An isoleucine at the end of a short, methionine-rich helix sits in the middle of this site on an Apple domain-containing protein from an unclassified Rotaria. The helix offers mostly nonpolar side chains, with an arginine at one end and exposed backbone at the other. The binder is a 118-residue nanobody, numbered sequentially along its chain and not by an antibody scheme. Every structure and binding outcome described here is a computed prediction, with nothing measured.

Target sequence, possibly one domain of the protein: MMMLLMVDSEFQYLNLSSQPLATNTVTNIRQCQMMCVIQEQCRTINFHESTNQCELFADTPGNGGVISTRFGTKAMVTIDGTRIPAG

Starting nanobody: QVQLVESGGGLVQAGGSLRLSCAASGSISSILVMGWYRQAPGKERELVAAIFTGDDDTYYADSVKGRFTISRDNAKNTVYLQMNSLKPEDTAVYYCAAKLHGSYRLYWGQGTQVTVSS

Here is the predicted structure of the unmutated complex.
């Protein structure tokens, strides 16, 4: 997998006027993850288990937002370390 | 640095079936995910289905679940979209897309027209 999972965690923007790239209802966290991976801008997701809501974000923890504890939610963040530097 | 070539589009009556193919060439060993998008006239391009090369896990848009199936031929670097129970609302240009490891960029095919008549 190309994303890091954080259980009972939620990504939240520091700037309250910032909004996710998309919010969708999906069947499971794998579907939420796939929606993010296939998109050029997506970096972080929240998956809310009680509602099957999938939120996609362009930003990562420490770069516009933070991870907070939220039971019943899972966050996943892309791993930039999969890129190979040019030199 | 991949090239994607779609085929299999055409005109079909409602309730009919079509199978789209997407053949990948170039730096194909670097492909992480392949999928299908579609764009109807006057609408934004939307993701239809995707398949990951690592574990063959799949995604489908709600509008096509149960009717469309994405699959791949491991030996040929080809991805298929089997479209069954076609509806007029499925009329669109269907684009193959791929994402390579080490990049967030998507590569696109030229598209293939699917037209579903009532």
């Amino acid at each position: 997998m190309m994303m890091l999972l954080m259980v009972d965690s939620e990504f939240q923007y520091l700037n309250l006027s910032s909004q996710p790239l998309a919010t969708n209802t999906v069947t499971n966290i794998r579907q939420c993850q796939m929606m993010c991976v296939i998109q050029e801008q997506c970096r972080t997701i929240n998956f809310h288990e009680s509602t099957n809501q999938c939120e996609l974000f362009a930003d990562t923890p420490g770069n516009g937002g933070v991870i907070s504890t939220r039971f019943g939610t899972k966050a996943m963040v892309t791993i930039d370390g999969t890129r190979i530097p040019a030199g | 640095q991949v090239q994607l070539v779609e085929s299999g589009g055409g005109l079909v009556q409602a309730g009919g079936s079509l199978r789209l193919s997407c053949a990948a060439s170039g730096s194909i060993s670097s492909i992480l995910v392949m999928g299908w998008y579609r764009q109807a006239p006057g609408k934004e391009r939307e993701l239809v289905a995707a398949i990951f090369t690592g574990d063959d896990d799949t995604y489908y848009a709600d509008s096509v679940k149960g009717r469309f199936t994405i699959s791949r031929d491991n030996a040929k670097n080809t991805v298929y979209l089997q479209m069954n129970s076609l509806k007029p609302e499925d009329t669109a240009v269907y684009y193959c897309a791929a994402k390579l490891h080490g990049s967030y960029r998507l590569y696109w095919g030229q598209g293939t027209q699917v037209t579903v008549s009532s």

That central isoleucine is the target's Ile38, and the starting nanobody surrounds it with Val33, Tyr37, Leu47 and Leu106. In CDR2, Phe52 and Tyr59 cover the target's Met34, while Asp55 and Asp57 form salt bridges with its Arg30. In CDR3, Lys99 hydrogen-bonds to the target backbone and Tyr104 lies against the target's Arg43. Each mutant is built from and compared with the best design so far, called the reference.

The mutant carrying D55I, D57P, K99L and Y104H is predicted to be affinity-reducing. It yields no reliable complex, so its new contacts are unknown. The mutations remove both carboxylates facing the target's Arg30, along with the amine that bonds to the backbone of its Val37 and Gln39. Either loss could be responsible, as could the smaller ring at position 104.

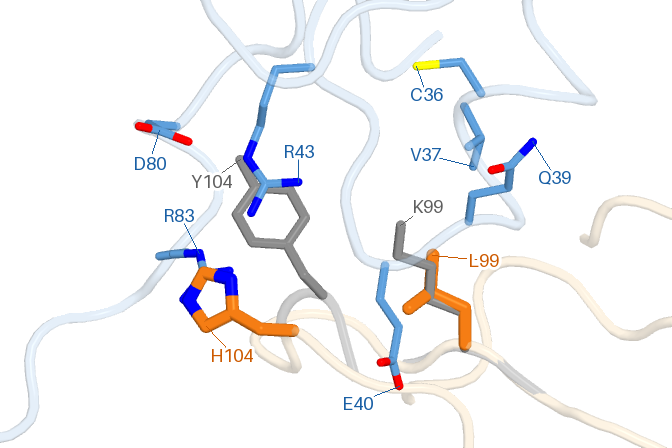
Y104H and K99L laid onto the reference pose near target Val37, Gln39 and Arg43, with old side chains gray, new ones orange and target residues blue. These views use one predicted model apiece and draw its polar contacts as dashes; the text counts only contacts that most of the models share.

Together, D57E, Y104S and L106I seem to hurt predicted binding, and the pose is again uncertain. Glutamate keeps the charge at 57, but serine gives up the ring that covers the target's Arg43. Isoleucine moves the branch point of a side chain fitted against the target's Ile38 and Glu40. These effects cannot be separated.

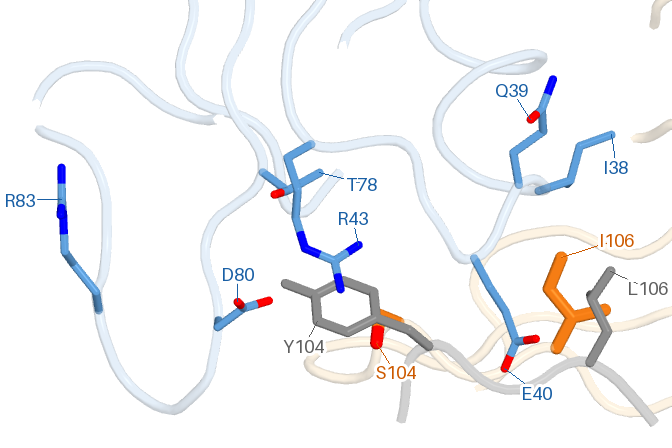
Y104S and L106I with target Ile38, Glu40 and Arg43.

Incorporating S30R, A97P and K99R is expected to boost affinity. The binder's Pro97 meets the target's Ile38, where alanine made no lasting contact, plausibly filling a nonpolar gap. Arg99 keeps the packing and backbone hydrogen bond with target Val37, though not the bond to Gln39. Position 30 stays clear of the target. The binder's Val33 also picks up target Val37, and its Leu47 reaches Met35. No single mutation can take the credit, and all three enter the reference.

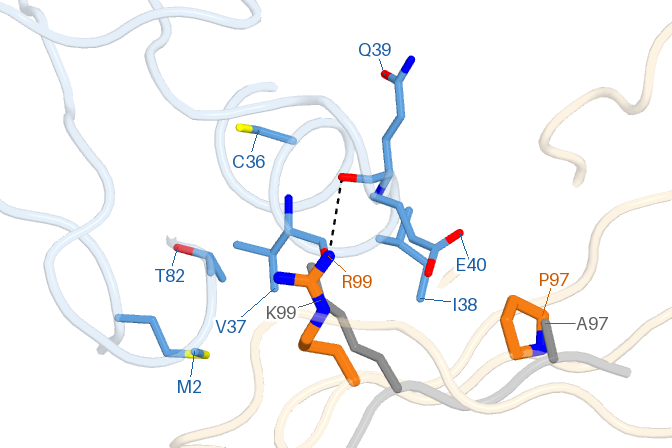
K99R and A97P with target Val37, Ile38 and Gln39.

For V33I, the computed change in binding is an increase. Valine in this CDR1 position rests on the target's Val37 and Ile38, and isoleucine keeps both while extending to Met34. Nearby, the binder's Asp57 gains contact with Met34 and its Ala50 loses it. The added carbon probably fills the space over the helix more completely. Ile33 is carried forward.

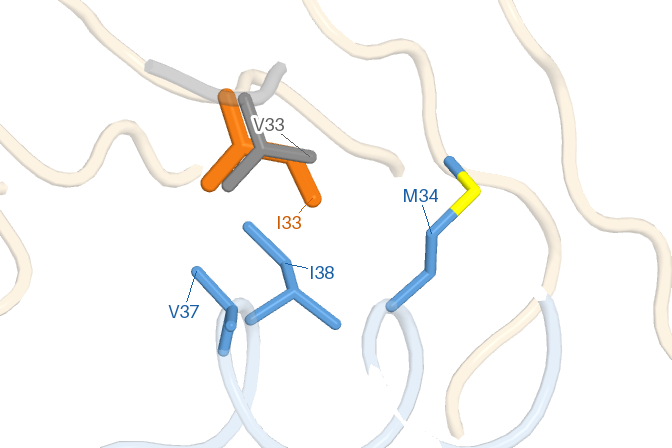
V33I with target Met34, Val37 and Ile38.

S103T comes out as affinity-neutral in the prediction. Serine has no persistent partner, and threonine only grazes the target's Asp80, so an extra methyl group has little to act on. The binder's Phe52 gains contact with target Val37 without evident benefit. The reference is unchanged.

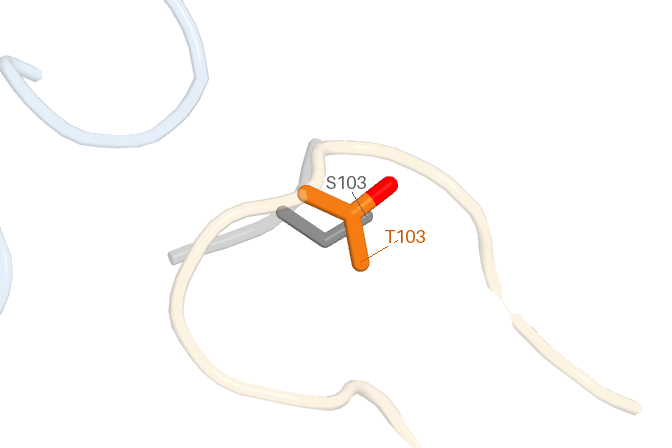
S103T, with no target residue near enough to be drawn.

F52I appears to hurt modelled binding. Isoleucine still meets the target's Arg30 and Met34 and adds Met1, while the binder's Tyr104 gains target Gly81 and its Asp57 loses Met34. The contacts alone do not explain the decline, though a flat ring may cover the helix better than a branched chain does.

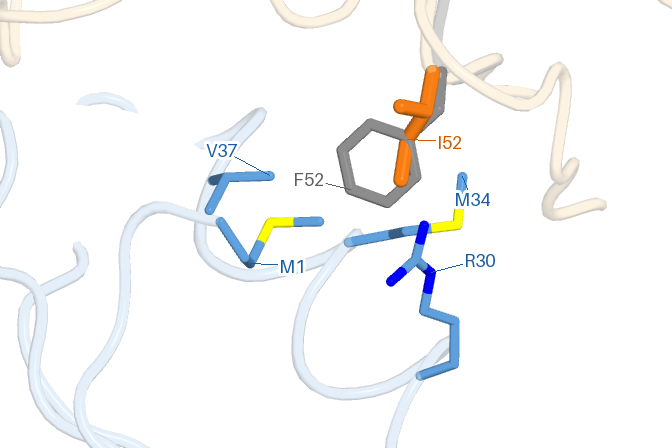
F52I with target Met1, Arg30, Met34 and Val37.

Introducing R30L, G35H, I51V and H101F is predicted to reduce affinity sharply, leaving no dependable pose. None of the replaced residues has more than a glancing contact. The binder's Gly35, however, lies right beside the target's Ile38, where a histidine ring may not fit. Crowding is one plausible cause, untested on its own.

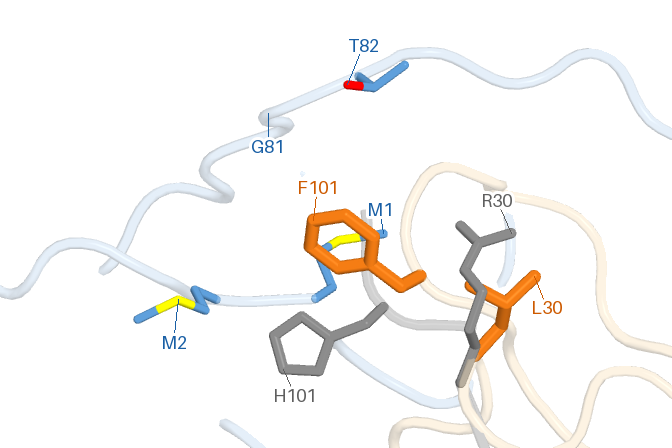
H101F and R30L with target Met1, Met2, Gly81 and Thr82.

With L32I, D57S, Y59L and S103T, predicted binding increases. The binder's Ile32 keeps target Met2 and adds Val37, while Leu59 covers the same Gln31, Met34 and Met35 as tyrosine did. Ser57 gives up a salt bridge to target Arg30, so that bridge is dispensable in this combination. Thr103 makes no lasting contact. The binder's Phe52 spreads onto target Gln33 and Val37, although Leu47 loses Met35 and Thr58 loses its backbone bond to Gln31. Better nonpolar fit may outweigh the lost polar contacts. This mutant becomes the reference.

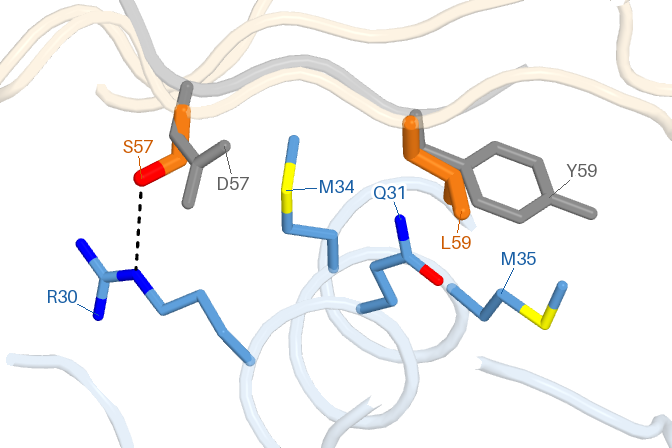
Y59L and D57S with target Arg30, Gln31, Met34 and Met35.

The combination of A50K, F52R, S57E and T103V is predicted to be strongly affinity-reducing, and no trustworthy complex emerges. The binder's Ala50 sits close to target Met34 and Ile38, and Phe52 lies across the helix. Long, charged side chains there would probably be costly to bury, and their positive charge would lie near the target's Arg30.

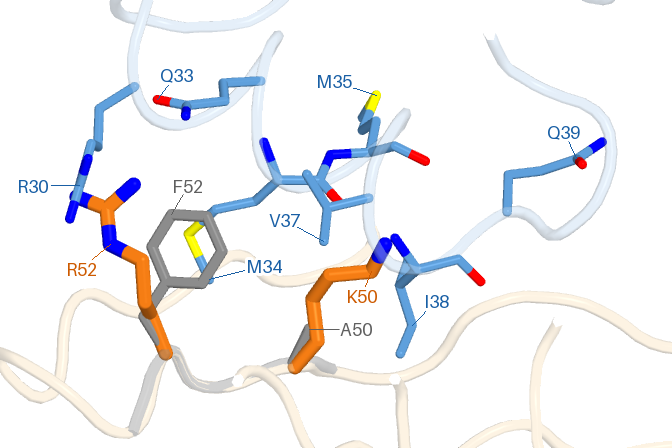
F52R and A50K laid onto the reference pose, with target Arg30, Met34, Val37 and Ile38.

G35N, P97F and L106T seem to hurt predicted binding badly, with the binder's placement left unresolved. All three positions border the target's Ile38. Asparagine and phenylalanine add bulk, while threonine shortens a nonpolar contact and brings in a hydroxyl. Together they likely spoil the pocket that receives the isoleucine.

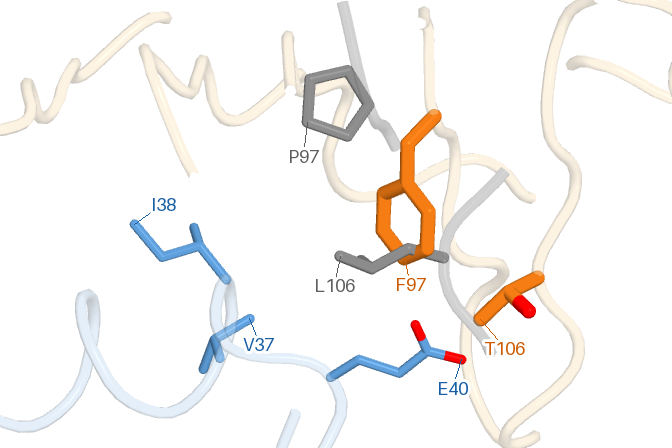
L106T and P97F with target Val37, Ile38 and Glu40.

Incorporating D55Y is expected to lower affinity. Aspartate forms the remaining salt bridge with the target's Arg30, whereas tyrosine merely brushes it. The binder's Ser57 now leans on that arginine and Thr58 regains its backbone bond to target Gln31, but these do not compensate. As a lone mutation, it suggests that the charge pairing matters.

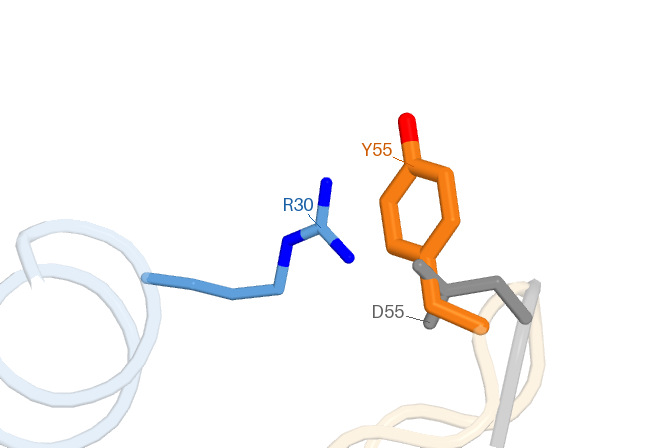
D55Y with target Arg30.

For R99V, the computed change in binding is a large decrease. The binder's arginine runs along target Met2 and Val37 and hydrogen-bonds to the Val37 backbone. Valine is too short to do the same and has no side-chain donor, and the mutant finds no convincing pose. Carbonyls at the end of a helix lack their usual partners and welcome a positive group, which would also fit the earlier result with K99L.

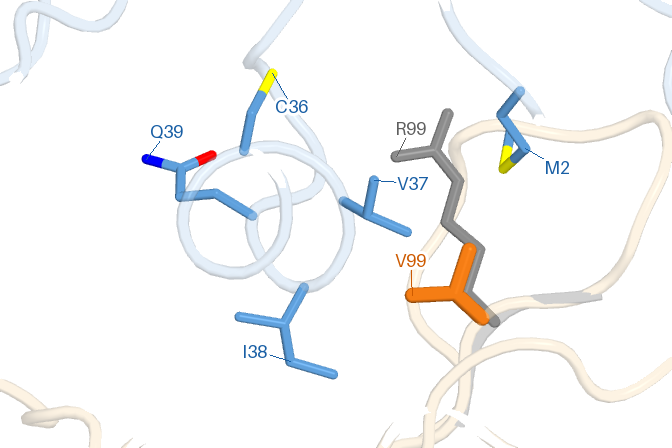
R99V laid onto the reference pose, with target Met2, Val37, Ile38 and Gln39.

The mutant with I32Y, I33V, F52L and Y104W is affinity-reducing in the model. The binder's Tyr32 adds a hydrogen bond to target Asp80, but coverage shrinks elsewhere. Val33 no longer reaches target Met34, and Leu52 keeps Met34 and gains Met1 while leaving Arg30, Gln33 and Val37. Trp104 stays on target Arg43 but trades Thr78 and Asp80 for Ile84. The new bond apparently cannot offset the poorer packing.

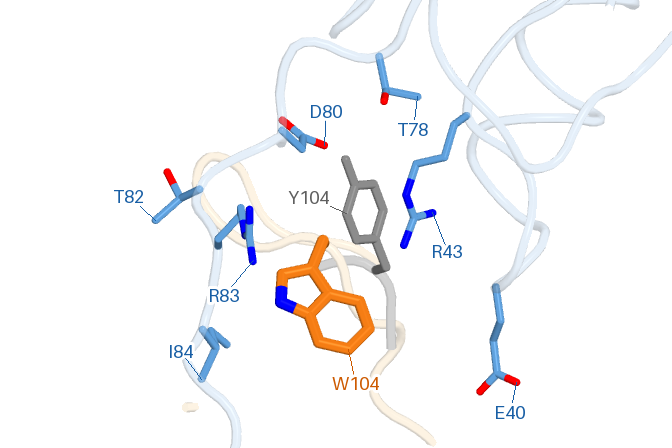
Y104W with target Arg43, Thr78, Asp80 and Ile84.

F52Y, G102N and R105E together look harmful to predicted binding. The binder's Tyr52 holds target Arg30 and Met34 but loses Gln33 and Val37, perhaps because the hydroxyl shifts the ring. Asn102 loses a faint contact with target Gly81, and Glu105 places a negative charge near the target's Glu40. Any of these could contribute.

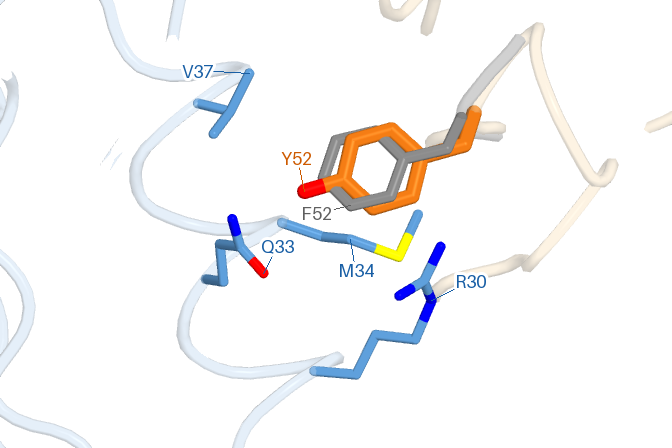
F52Y with target Arg30, Gln33, Met34 and Val37.

Adding T58I is not expected to alter affinity appreciably. Threonine only skims the target's Gln31 and Met34. Isoleucine hydrogen-bonds to Gln31 through its backbone, which needs no particular side chain. The reference keeps threonine.

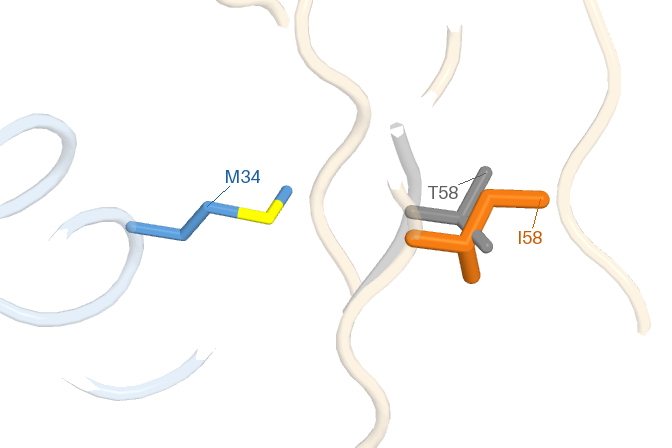
T58I with target Met34.

For the reversion L59Y, predicted binding decreases. Both residues contact the target's Gln31, Met34 and Met35, so the difference seems to lie in fit. With tyrosine, the binder's Phe52 gains target Met2, but Ile32 loses Val37 and Tyr104 loses Asp80. The larger ring may nudge the whole nanobody. This isolates a preference for leucine in the current background.

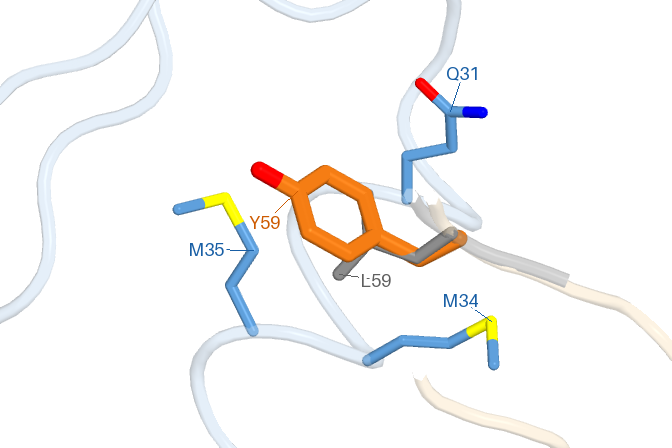
L59Y with target Gln31, Met34 and Met35.

The set I51L, P97R, Y104F and R105D is predicted to be affinity-reducing. The binder's Arg97 gives up proline's packing against target Ile38 for a hydrogen bond to its backbone and a salt bridge with Glu40, while Tyr37 gains packing on Ile38. Phe104 keeps tyrosine's partners, Leu51 remains marginal, and Asp105 loses touch with target Glu40. The contacts do not account for the decline, although burying an arginine could cost more than its bonds return.

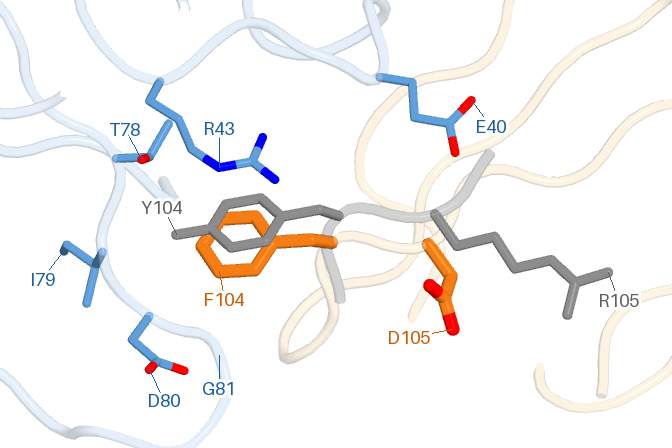
Y104F and R105D with target Glu40, Arg43, Thr78 and Asp80.

Combining I33G, F52L, R99K and G102R seems to hurt modelled binding severely. Gly33 strips away the side chain that spans the target's Met34, Val37 and Ile38, and Leu52 retreats from its Arg30 and Gln33. Lys99 bonds to the backbone of target Cys36, Val37 and Gln39 but loses Met2, as does the binder's Ile32. Arg102 reaches target Thr82. The added polar bonds seem a poor exchange for a hollow over the helix.

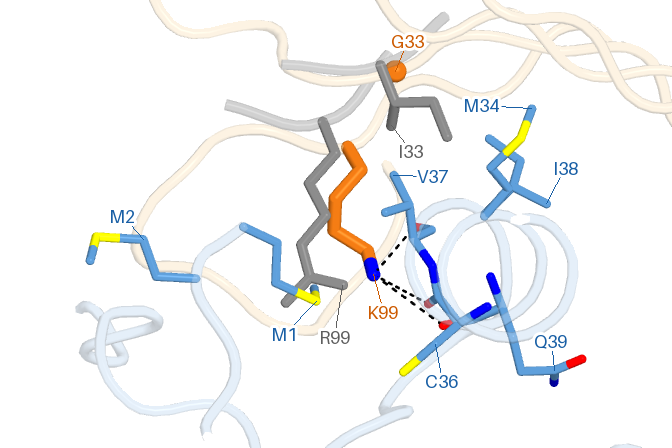
R99K and I33G with target Met2, Met34, Val37 and Ile38.

The best design overall carries S30R, L32I, V33I, D57S, Y59L, A97P, K99R and S103T. It is predicted to bind far better than the starting nanobody, with a confidently modelled interface.

Final nanobody: QVQLVESGGGLVQAGGSLRLSCAASGSISRIIIMGWYRQAPGKERELVAAIFTGDDSTLYADSVKGRFTISRDNAKNTVYLQMNSLKPEDTAVYYCPARLHGTYRLYWGQGTQVTVSS

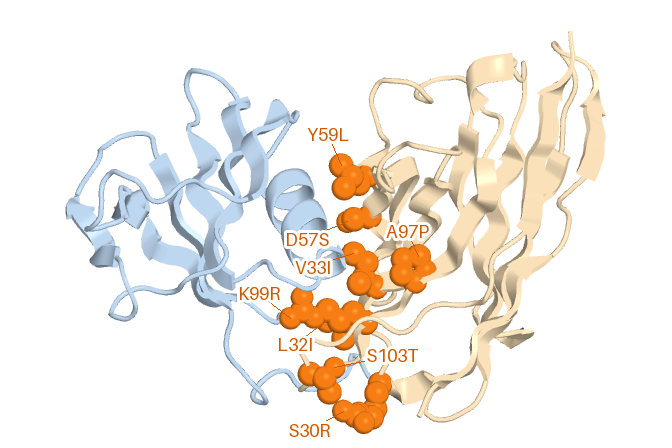
The final complex, with the target pale blue, the binder pale orange and side chains that differ from the start as orange spheres.

The predictions favor a close nonpolar fit over the target's Met34, Val37 and Ile38. On the binder, this means isoleucine at 33, phenylalanine at 52 and leucine at 59, each supported by a single mutation. Ile32 extends the cover to target Met2. Leu47, Pro97 and Leu106 enclose target Ile38 while Tyr37 bonds to its backbone, and Tyr104 rests on the target's Arg43, Thr78 and Asp80.

They also favor a charged anchor at each end of the helix: aspartate at 55 for the target's Arg30, and a long, positive donor at 99, arginine in the best design, for the backbone of its Val37. Binder positions 58 and 103 tolerate the modest changes tried. The things to avoid are losing either anchor, shrinking position 33 and replacing Phe52. Bulk or charge at 35, 50 and 97 also looks unfavorable, though that evidence comes only from combined mutations. Extra polar bonds are not predicted to help when they come at the expense of packing.